# Fitting an antibody to a DUF6953 family protein

How does an antibody grip a surface where acidic and basic side chains crowd around a few hydrophobic ones? Burying a charge means stripping away its water, a cost that a suitable partner must repay. The target here is a DUF6953 family protein from Mycobacteriales, and the binder is an antibody Fv.

Target sequence: MSTTKEDIACWMIKQFDDQRTISQYAMVTRIKKTFGPEWVYKNENGNPAIHKGVLAEFRKLHNGSIVWDKSYRQWKDTRNKEN

Starting binder: VH: EVQLQQSGAELVKPGASVKLSCTASGFTSTNLRIHWVKQRPEQGLEWIGRIIIDDGATKYDPKFQGKATITADTSSNTAYLQLSSLTSEDTAVYYCARMSVRDYWGQGTTLTVSS VL: DIVLTQSQKFMSTSVGDRVSVTCKASQNIHKFLAWYQQKPGQSPKALIYSARLRASGVPDRFTGSGSGTDFTLTISNVQSEDLAEYFCQQYKSGILTFGGGTKLEIK

Folding the sequences together gives this model.
């Protein structure tokens, strides 16, 4: 059974149950270790990056509740603050 | 090393209130969510709600609104479940749990509501 | 409100068998589904999260499958210690729900 983009996206969302913030570097490292190197790459600037299709699924599934912080290059979980 | 330790069994009368505790130790999480789960044998597992210890943010199943109040003490890493206006329907084992990639469950607290 | 239905309340099997426990969600929960095992006298323990990913320390004879509304936990090569009740649980919304449970008896 092969890994899908949705598998990884759902898994990414679950990671925030333990951490309010997760850096791009940390998430890339975890994805590579858990699902393999085909899901990550180095972008044009030489920075670690996640497969674009996985990121699209991730954004669709969290629907804005996990916010990208460009200054620190990390995601922040906001799912709990609105209620 | 990592554990959720719950308070001891309670025997209480109908109409009273009770406050159960769950103390987290060995966790290094910055987003520690503690869930409360009720279990009666024929009803299975029922999620009551959860709290984020750091900021006190809560969510509840609507069925427990007005019955359950979840609070926390950040300094002691302890979550509390208060149950009000107790009836025989509240007789159950109550678990606290961390439901993340690596789950942890308390040992359960037996609450008996009897006249 | 997302309802999870486990249509079989009881199942009986023998050591070495393969069994499947099913769970149906009332709406699309994508892969936001976990499976829990509760052995007699013990607290629940997670087996599967994200529909198919095994929790740490869970033997590979436990496999999860499905997406959307239909999910299955399969236990291959059943062992005597698999005597337990099995619950599915959704976490798509901030309000979590459990299935009604399936009690597995080992002959």
């Amino acid at each position: 059974m092969s890994t899908t983009k949705e598998d990884i996206a759902c898994w990414m969302i679950k990671q925030f149950d333990d951490q309010r913030t997760i850096s791009q570097y940390a998430m890339v490292t975890r994805i590579k270790k858990t699902f393999g190197p085909e899901w990550v790459y180095k972008n044009e600037n030489g920075n670690p990056a996640i497969h674009k299709g996985v990121l699209a699924e991730f954004r669709k599934l969290h629907n804005g509740s996990i916010v990208w912080d460009k200054s620190y290059r990390q995601w922040k979980d906001t799912r709990n603050k609105e209620n | 090393e990592v554990q959720l330790q719950q308070s001891g069994a309670e025997l209480v009368k109908p109409g009273a209130s009770v406050k159960l505790s769950c103390t987290a130790s060995g966790f290094t999480s910055t987003n520690l969510r503690i869930h409360w789960v009720k279990q009666r044998p024929e009803q299975g597992l029922e999620w009551i709600g959860r709290i984020i210890i750091d900021d006190g943010a809560t969510k509840y199943d609507p069925k427990f609104q007005g019955k359950a109040t979840i609070t926390a003490d950040t300094s002691s890493n302890t979550a509390y479940l208060q149950l009000s206006s107790l009836t025989s329907e509240d007789t159950a084992v109550y678990y606290c749990a961390r439901m993340s990639v690596r789950d942890y469950w308390g040992q359960g607290t037996t609450l008996t509501v009897s006249s | 409100d997302i309802v999870l239905t486990q249509s079989q309340k009881f199942m009986s099997t023998s050591v070495g068998d393969r069994v499947s426990v099913t769970c149906k969600a009332s709406q699309n929960i994508h892969k936001f589904l976990a499976w829990y095992q509760q052995k007699p006298g013990q607290s629940p323990k997670a087996l599967i999260y994200s529909a198919r990913l095994r929790a740490s320390g869970v033997p590979d004879r436990f496999t999860g499958s499905g997406s959307g509304t239909d999910f299955t936990l399969t236990i291959s090569n059943v062992q005597s210690e698999d005597l337990a009740e099995y619950f599915c649980q959704q976490y798509k919304s901030g309000i979590l729900t459990f299935g009604g449970g399936t009690k597995l008896e080992i002959k």

All structures and binding outcomes here are computer predictions, not measurements. Numbering runs sequentially along each chain, not by an antibody convention. Binder residues are marked heavy or light; all others are the target's. Each round is compared with the parent sequence, the best design so far.

## Round 1: leucine in place of heavy Asp55, tyrosine in place of light Phe32

Can you tell whether this pair improves or worsens predicted binding?

Result: It worsens it greatly, and no reliable pose emerges. In the parent, heavy Asp55 in CDR-H2 forms a salt bridge with Arg20, which leucine cannot do. Light Phe32 in CDR-L1 rests against Cys10, Ile13 and Leu61, a hydrophobic patch that may resent tyrosine's hydroxyl. Either replacement could be responsible.

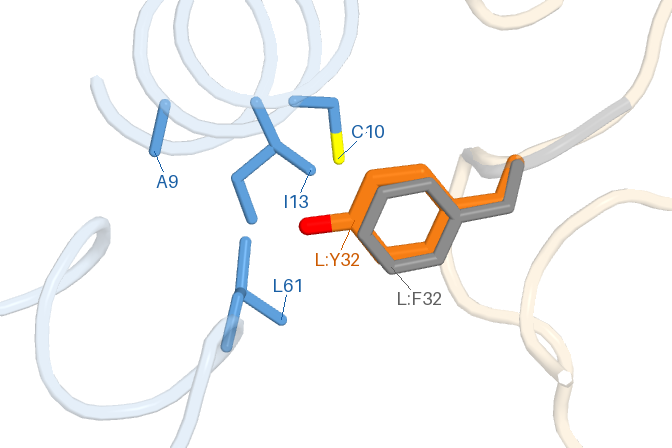
Tyrosine (orange) in place of light Phe32 (gray), laid onto the parent's pose near target residues Cys10, Ile13 and Leu61 (blue). In every panel, a dashed line is a polar contact in that particular model; only those that persist from model to model count as bonds in the text.

## Round 2: phenylalanine in place of heavy Ile52, arginine in place of light Lys31, asparagine in place of light Gly94

Do these replacements improve predicted binding?

Result: Yes, and all three are carried forward. Heavy Phe52 keeps isoleucine's contact with Asn80 and also reaches Arg20, whose flat, charged group suits an aromatic ring. Light Arg31 preserves the salt bridge to Asp7. In CDR-L3, where glycine had no lasting contact, light Asn94 hydrogen-bonds to the Arg79 backbone. The credit cannot be divided.

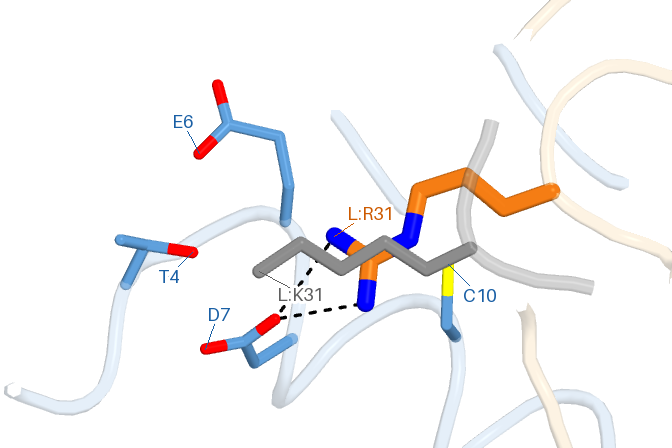
Arginine in place of light Lys31, near Glu6, Asp7 and Cys10.

## Round 3: glycine in place of light Arg31, histidine in place of light Ser50

Would you expect this pair to loosen the binder's hold?

Result: Yes, the predicted hold loosens sharply, leaving no dependable pose. Glycine lacks the side chain that pairs with Asp7 and lies against Cys10. Light Ser50 in CDR-L2 also touches Cys10, and the bulkier histidine may not fit there.

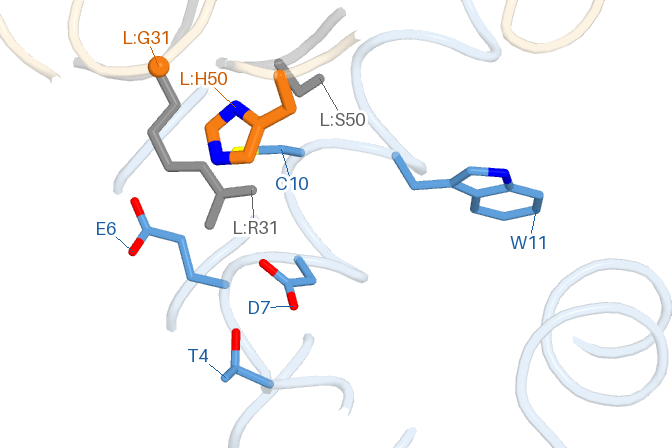
Glycine in place of light Arg31 and histidine in place of light Ser50, near Asp7, Cys10 and Trp11.

## Round 4: glutamine in place of light His30, phenylalanine in place of light Ala55

In predicted binding, is this variant an improvement or a regression?

Result: An improvement, and it becomes the parent sequence. The contacts do not explain why. Histidine packs against Leu61, whereas glutamine only grazes Lys60 and Leu61, and neither side chain at light position 55 consistently meets the target.

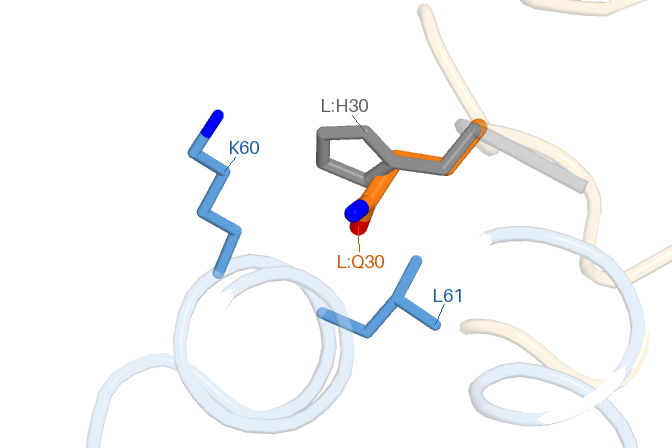
Glutamine in place of light His30, near Lys60 and Leu61.

## Round 5: aspartate in place of heavy Met99, threonine in place of heavy Val101

Is it correct to say that this variant outperforms the parent sequence?

Result: No, it is predicted to underperform. In CDR-H3, methionine only brushes Lys14 and Asp17; aspartate bridges to Lys14 but brings its negative charge near Asp17. Threonine packs against Lys14 as valine does. Heavy Phe52 and heavy Asp55 also lose Arg20, so the new salt bridge may not cover the costs.

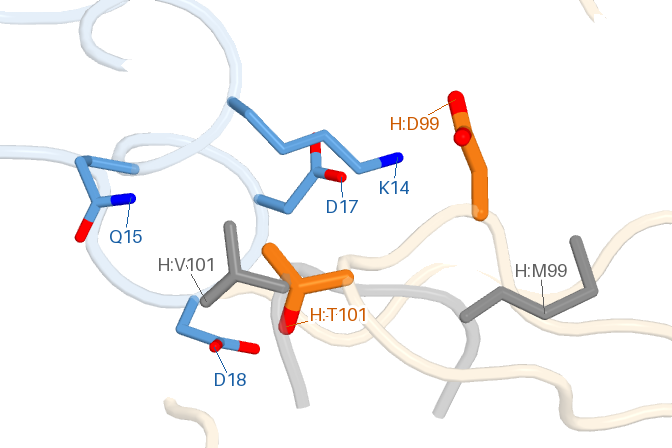
Aspartate in place of heavy Met99 and threonine in place of heavy Val101, near Lys14 and Asp17.

## Round 6: valine in place of heavy Phe52, lysine in place of light Arg31

Should this variant be considered a downgrade?

Result: Yes, a predicted downgrade. Valine scarcely reaches Arg20 and Asn80, both of which the ring covers, and heavy Asp54 loses its salt bridge to Arg20. Lysine still pairs with Asp7, so lost packing is a plausible cause, though not an isolated one.

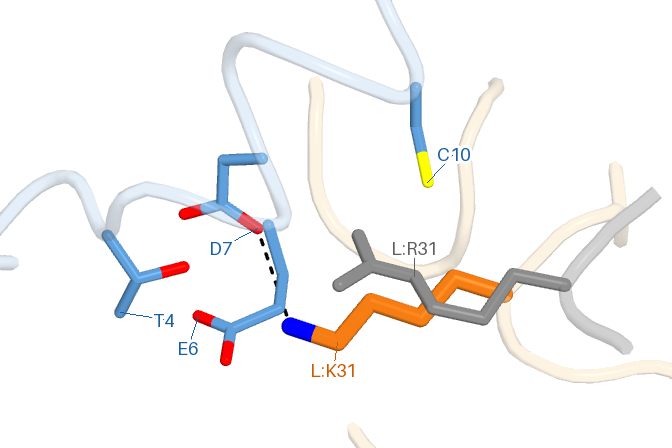
Lysine in place of light Arg31, near Glu6, Asp7 and Cys10.

## Round 7: proline in place of heavy Phe52, isoleucine in place of light Arg52

Does this pair strengthen or weaken predicted binding?

Result: It weakens it severely, and no trustworthy pose appears. Light Arg52 in CDR-L2 forms a salt bridge with Asp7 and a hydrogen bond to the Ser2 backbone; isoleucine's side chain can make neither. Proline removes the ring lying against Arg20 and Asn80 and may distort CDR-H2.

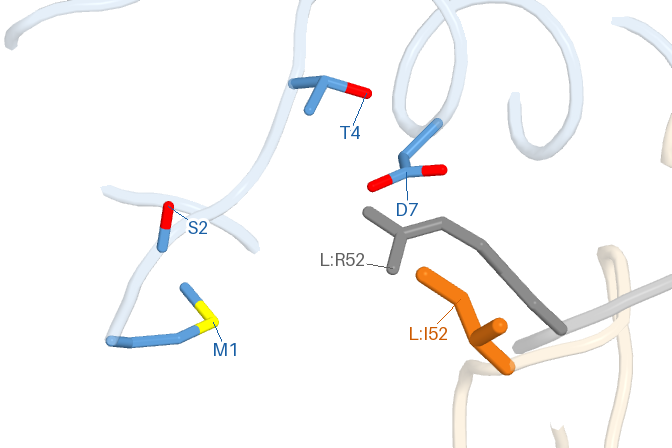
Isoleucine in place of light Arg52, near Ser2 and Asp7.

## Round 8: lysine in place of light Arg31, glycine in place of light Asn94

Do these reversions improve predicted binding?

Result: No, they make it worse. Lysine pairs with Glu6, giving up arginine's contacts with Asp7 and Cys10, and glycine loses the hydrogen bond to the Arg79 backbone. Since heavy Phe52 remains, at least one of these two light-chain positions appears to matter in its own right.

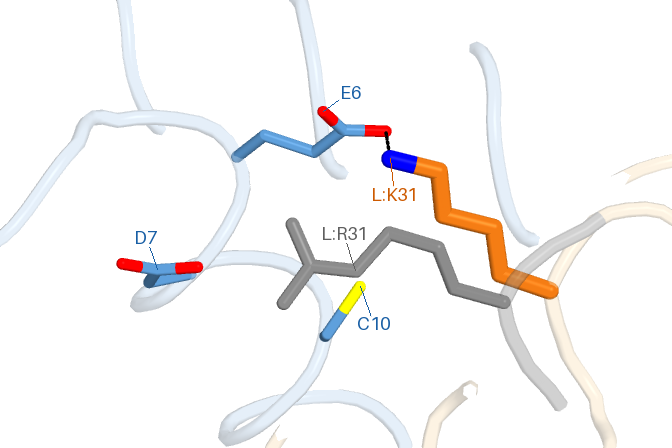
Lysine in place of light Arg31, with Glu6, Asp7 and Cys10.

## Round 9: glutamate in place of heavy Asp54, glutamine in place of heavy Thr58

Would you expect this pair to loosen the hold?

Result: No, the predicted hold is about the same, and the parent sequence stays. Glutamate keeps the charge but loses aspartate's salt bridge to Arg20. Where threonine only skims Asn83, heavy Gln58 gains a backbone hydrogen bond to it. These CDR-H2 changes may offset each other.

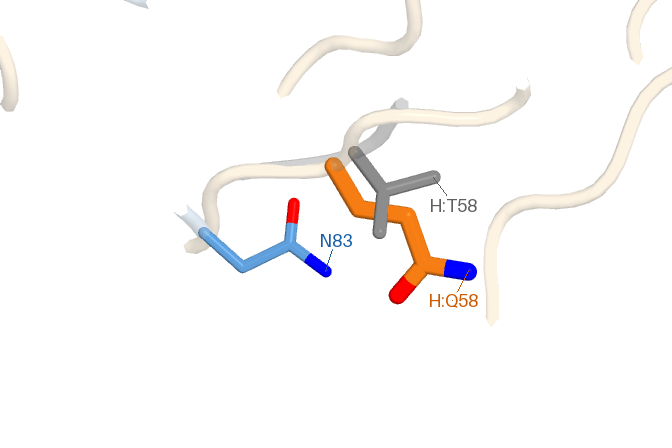
Glutamine in place of heavy Thr58, near Asn83.

## Round 10: tyrosine in place of heavy Asn31, tyrosine in place of heavy Phe52, tryptophan in place of light Phe32

In predicted binding, is this an improvement or a regression?

Result: Neither; it performs on par and is not kept. In CDR-H1, heavy Tyr31 packs against Asp18, Gln19 and Arg20, which asparagine only grazes, and reaches Lys81. Light Trp32 adds Cys10 to the contacts with Ile13 and Leu61. Heavy Tyr52, heavy Asp54 and heavy Asp55 all trade Arg20 for Lys81. Larger rings seem tolerated here, without a net gain.

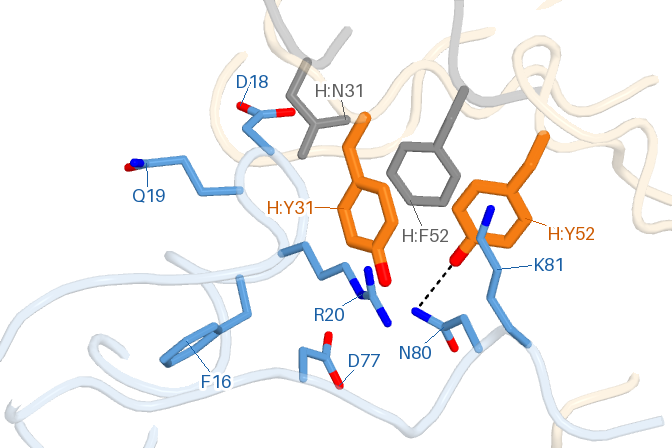
Tyrosine in place of both heavy Asn31 and heavy Phe52, near Asp18, Arg20, Asn80 and Lys81.

## Round 11: leucine in place of heavy Phe52, proline in place of heavy Ser100

Is it correct that this variant outperforms the parent sequence?

Result: No, it is predicted to fall far short. Leucine keeps Asn80 but misses Arg20, and heavy Asp54 loses its bridge there too. Proline drops serine's hydrogen bond to Asp18 and may constrain CDR-H3. Both losses fall around the same short stretch of the target.

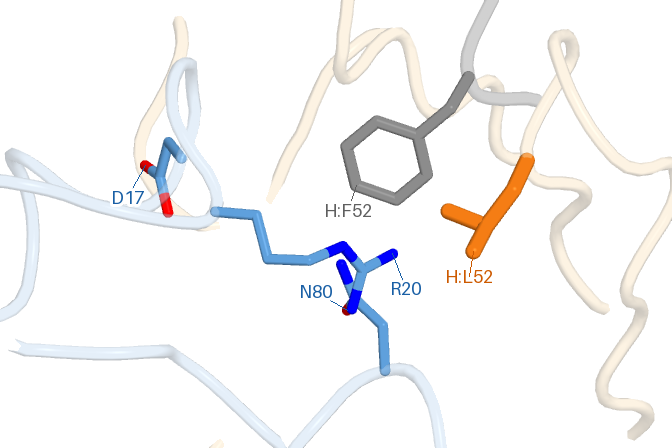
Leucine in place of heavy Phe52, near Arg20 and Asn80.

## Round 12: serine in place of light Arg31, lysine in place of light Leu53

Should this variant count as a downgrade?

Result: Yes, a large predicted downgrade, with no settled pose. Serine cannot replace arginine's salt bridge to Asp7. Light Leu53 in CDR-L2 packs against Asp7, so lysine might seem a natural substitute, but its charge evidently does not rescue this pair.

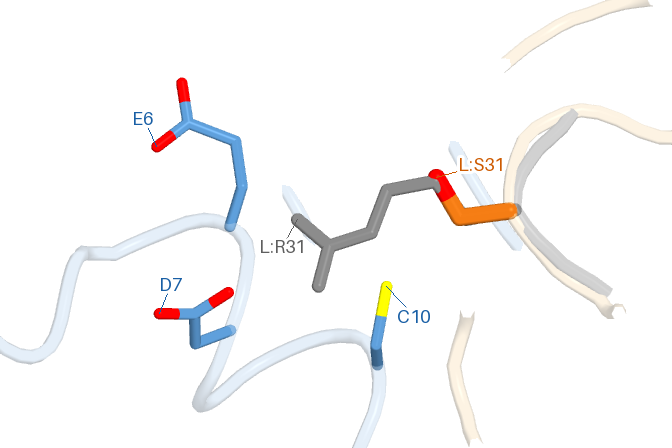
Serine in place of light Arg31, laid onto the parent's pose near Glu6, Asp7 and Cys10.

## Round 13: serine in place of heavy Asp55, valine in place of light Leu53

Can you tell whether predicted binding improves or worsens?

Result: It worsens markedly. Serine gives up the salt bridge and hardly meets Arg20, while the shorter valine loses leucine's contact with Asp7. Light Tyr91 also leaves Lys14. Weakening both chains' contacts at once probably explains the drop.

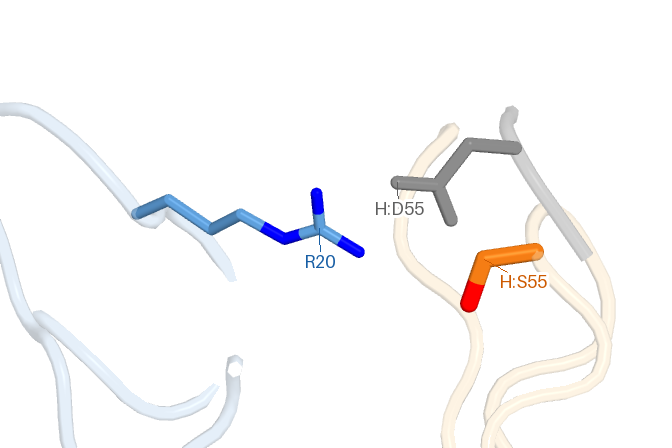
Serine in place of heavy Asp55, near Arg20.

## Round 14: aspartate in place of heavy Thr30, aspartate in place of heavy Met99

Does this pair improve predicted binding?

Result: Yes, and both are carried forward. Where threonine has no lasting contact, heavy Asp30 makes a backbone-to-backbone hydrogen bond with Asp18 and another hydrogen bond to the Arg20 backbone. Its CDR-H1 neighbours, heavy Ser29 and heavy Asn31, gain bonds to the Asp18 and Phe16 backbones. Heavy Phe52 shifts from Arg20 and Asn80 to Arg79 and Glu82. Heavy Asp99 only brushes Asp17 and also appears in the weaker round 5 variant, so CDR-H1 is the likelier source of the gain.

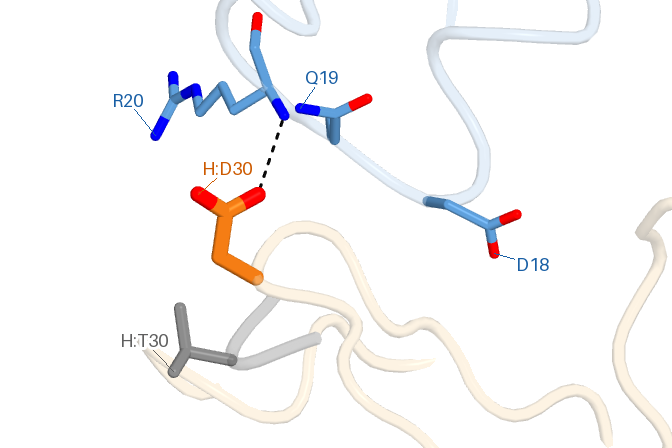
Aspartate in place of heavy Thr30, with the old binder laid onto the new pose near Asp18, Gln19 and Arg20.

## Round 15: tyrosine in place of heavy Arg50, serine in place of heavy Asp99, threonine in place of heavy Ser100

Would you expect these replacements to loosen the hold?

Result: Yes, the predicted hold loosens greatly. Heavy Arg50 in CDR-H2 hydrogen-bonds to Asn83 and the Glu82 backbone, whereas tyrosine merely skims Asn80. Heavy Ser99 contributes little contact. Heavy Thr100 gains packing on Asp18, but heavy Asp30 loses both its hydrogen bonds, suggesting a poor exchange.

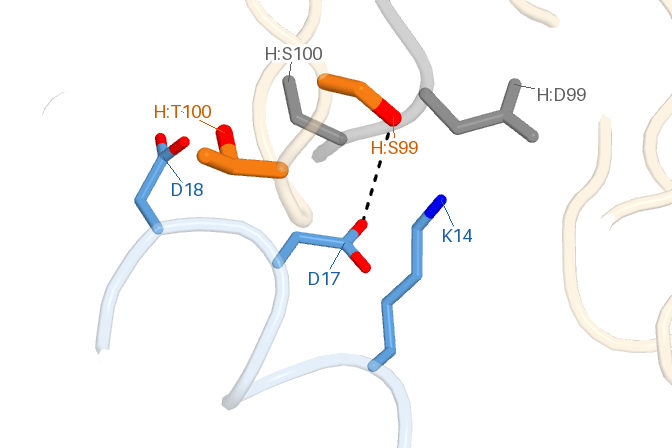
Serine in place of heavy Asp99 and threonine in place of heavy Ser100, near Lys14, Asp17 and Asp18.

## Round 16: threonine in place of heavy Asp30, isoleucine in place of heavy Phe52

Are these reversions an improvement or a regression?

Result: A large predicted regression. Threonine keeps the backbone bond to Asp18 but loses the one to Arg20. Isoleucine touches Asn80 instead of Arg79 and Glu82. Heavy Arg33 loses its salt bridge to Glu82 and sits near the like-charged Arg79, so the ring may help organize its neighbours.

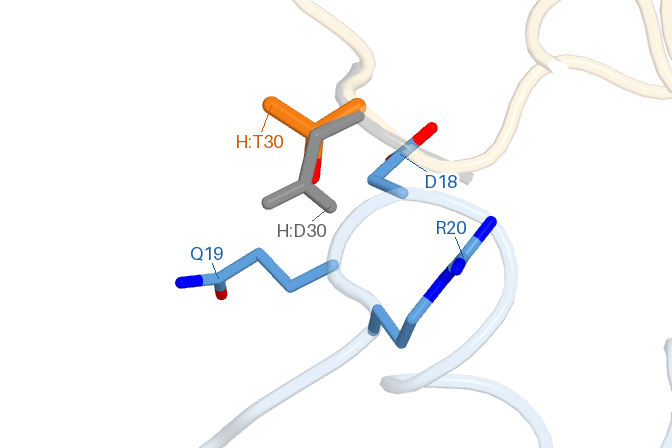
Threonine in place of heavy Asp30, near Asp18, Gln19 and Arg20.

## Round 17: glutamate in place of heavy Asp99, arginine in place of light Leu53

Is it correct that this variant outperforms the parent sequence?

Result: No, it is predicted to do far worse. The longer glutamate brings its charge close to Asp17, probably causing repulsion. Arginine keeps leucine's contact with Trp11 and reaches Phe35, but abandons Asp7 and Cys10. Heavy Arg33 and heavy Arg50 also lose their bonds to Glu82.

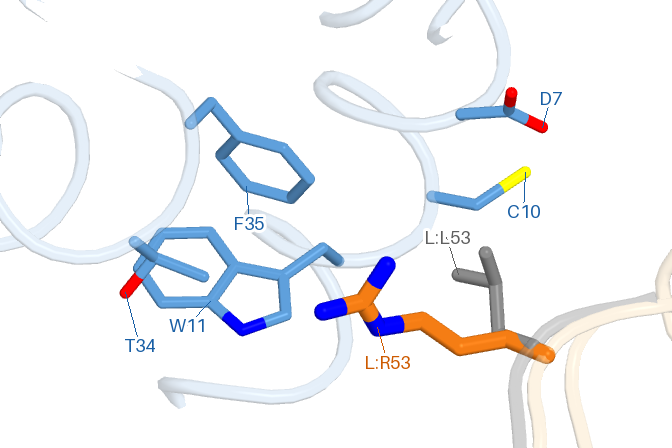
Arginine in place of light Leu53, near Asp7, Cys10, Trp11 and Phe35.

## What this target wants from a binder

The best design comes from round 14, combining its replacements with those of rounds 2 and 4. It is predicted to bind far better than the starting design, and its interface is modelled with confidence.

Final binder: VH: EVQLQQSGAELVKPGASVKLSCTASGFTSDNLRIHWVKQRPEQGLEWIGRIFIDDGATKYDPKFQGKATITADTSSNTAYLQLSSLTSEDTAVYYCARDSVRDYWGQGTTLTVSS VL: DIVLTQSQKFMSTSVGDRVSVTCKASQNIQRFLAWYQQKPGQSPKALIYSARLRFSGVPDRFTGSGSGTDFTLTISNVQSEDLAEYFCQQYKSNILTFGGGTKLEIK

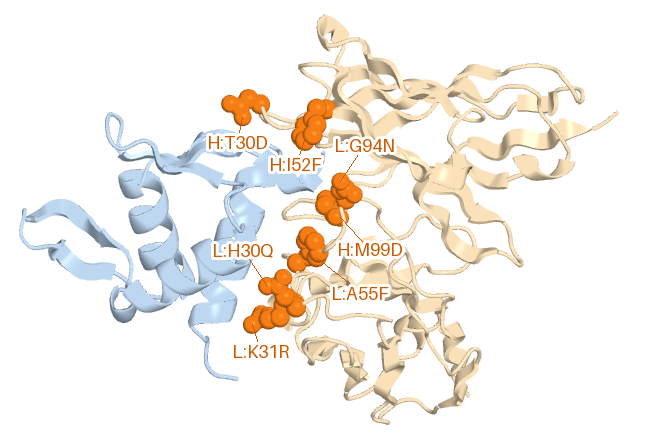
The final complex, with the target pale blue, the binder pale orange and side chains that differ from the start as orange spheres.

On the light chain, the predictions favor arginines at positions 31 and 52, both paired with Asp7. Beside them, light Leu53 covers Cys10 and Trp11, light Phe32 meets Leu61, and light Tyr49 and light Phe55 rest on Lys14. Light Asn94 bonds to the backbone of the target's tail.

On the heavy chain, they favor polar residues at positions 29 to 31, bonded to the backbone from Phe16 to Arg20, and an aromatic ring at position 52. Charges need partners: heavy Arg33 has Asp77 and Glu82, heavy Arg98 has Asp18, and heavy Asp54 and heavy Asp55 have Arg79. Heavy Arg50 adds hydrogen bonds to Glu82 and Asn83.

The predictions disfavor removing the charge at light 31, light 52 or heavy 55, putting a non-aromatic residue at heavy 52, exchanging light Leu53 for a shorter or basic side chain, and pushing an acid close to Asp17. Because every round changes several residues together, these preferences remain inferences.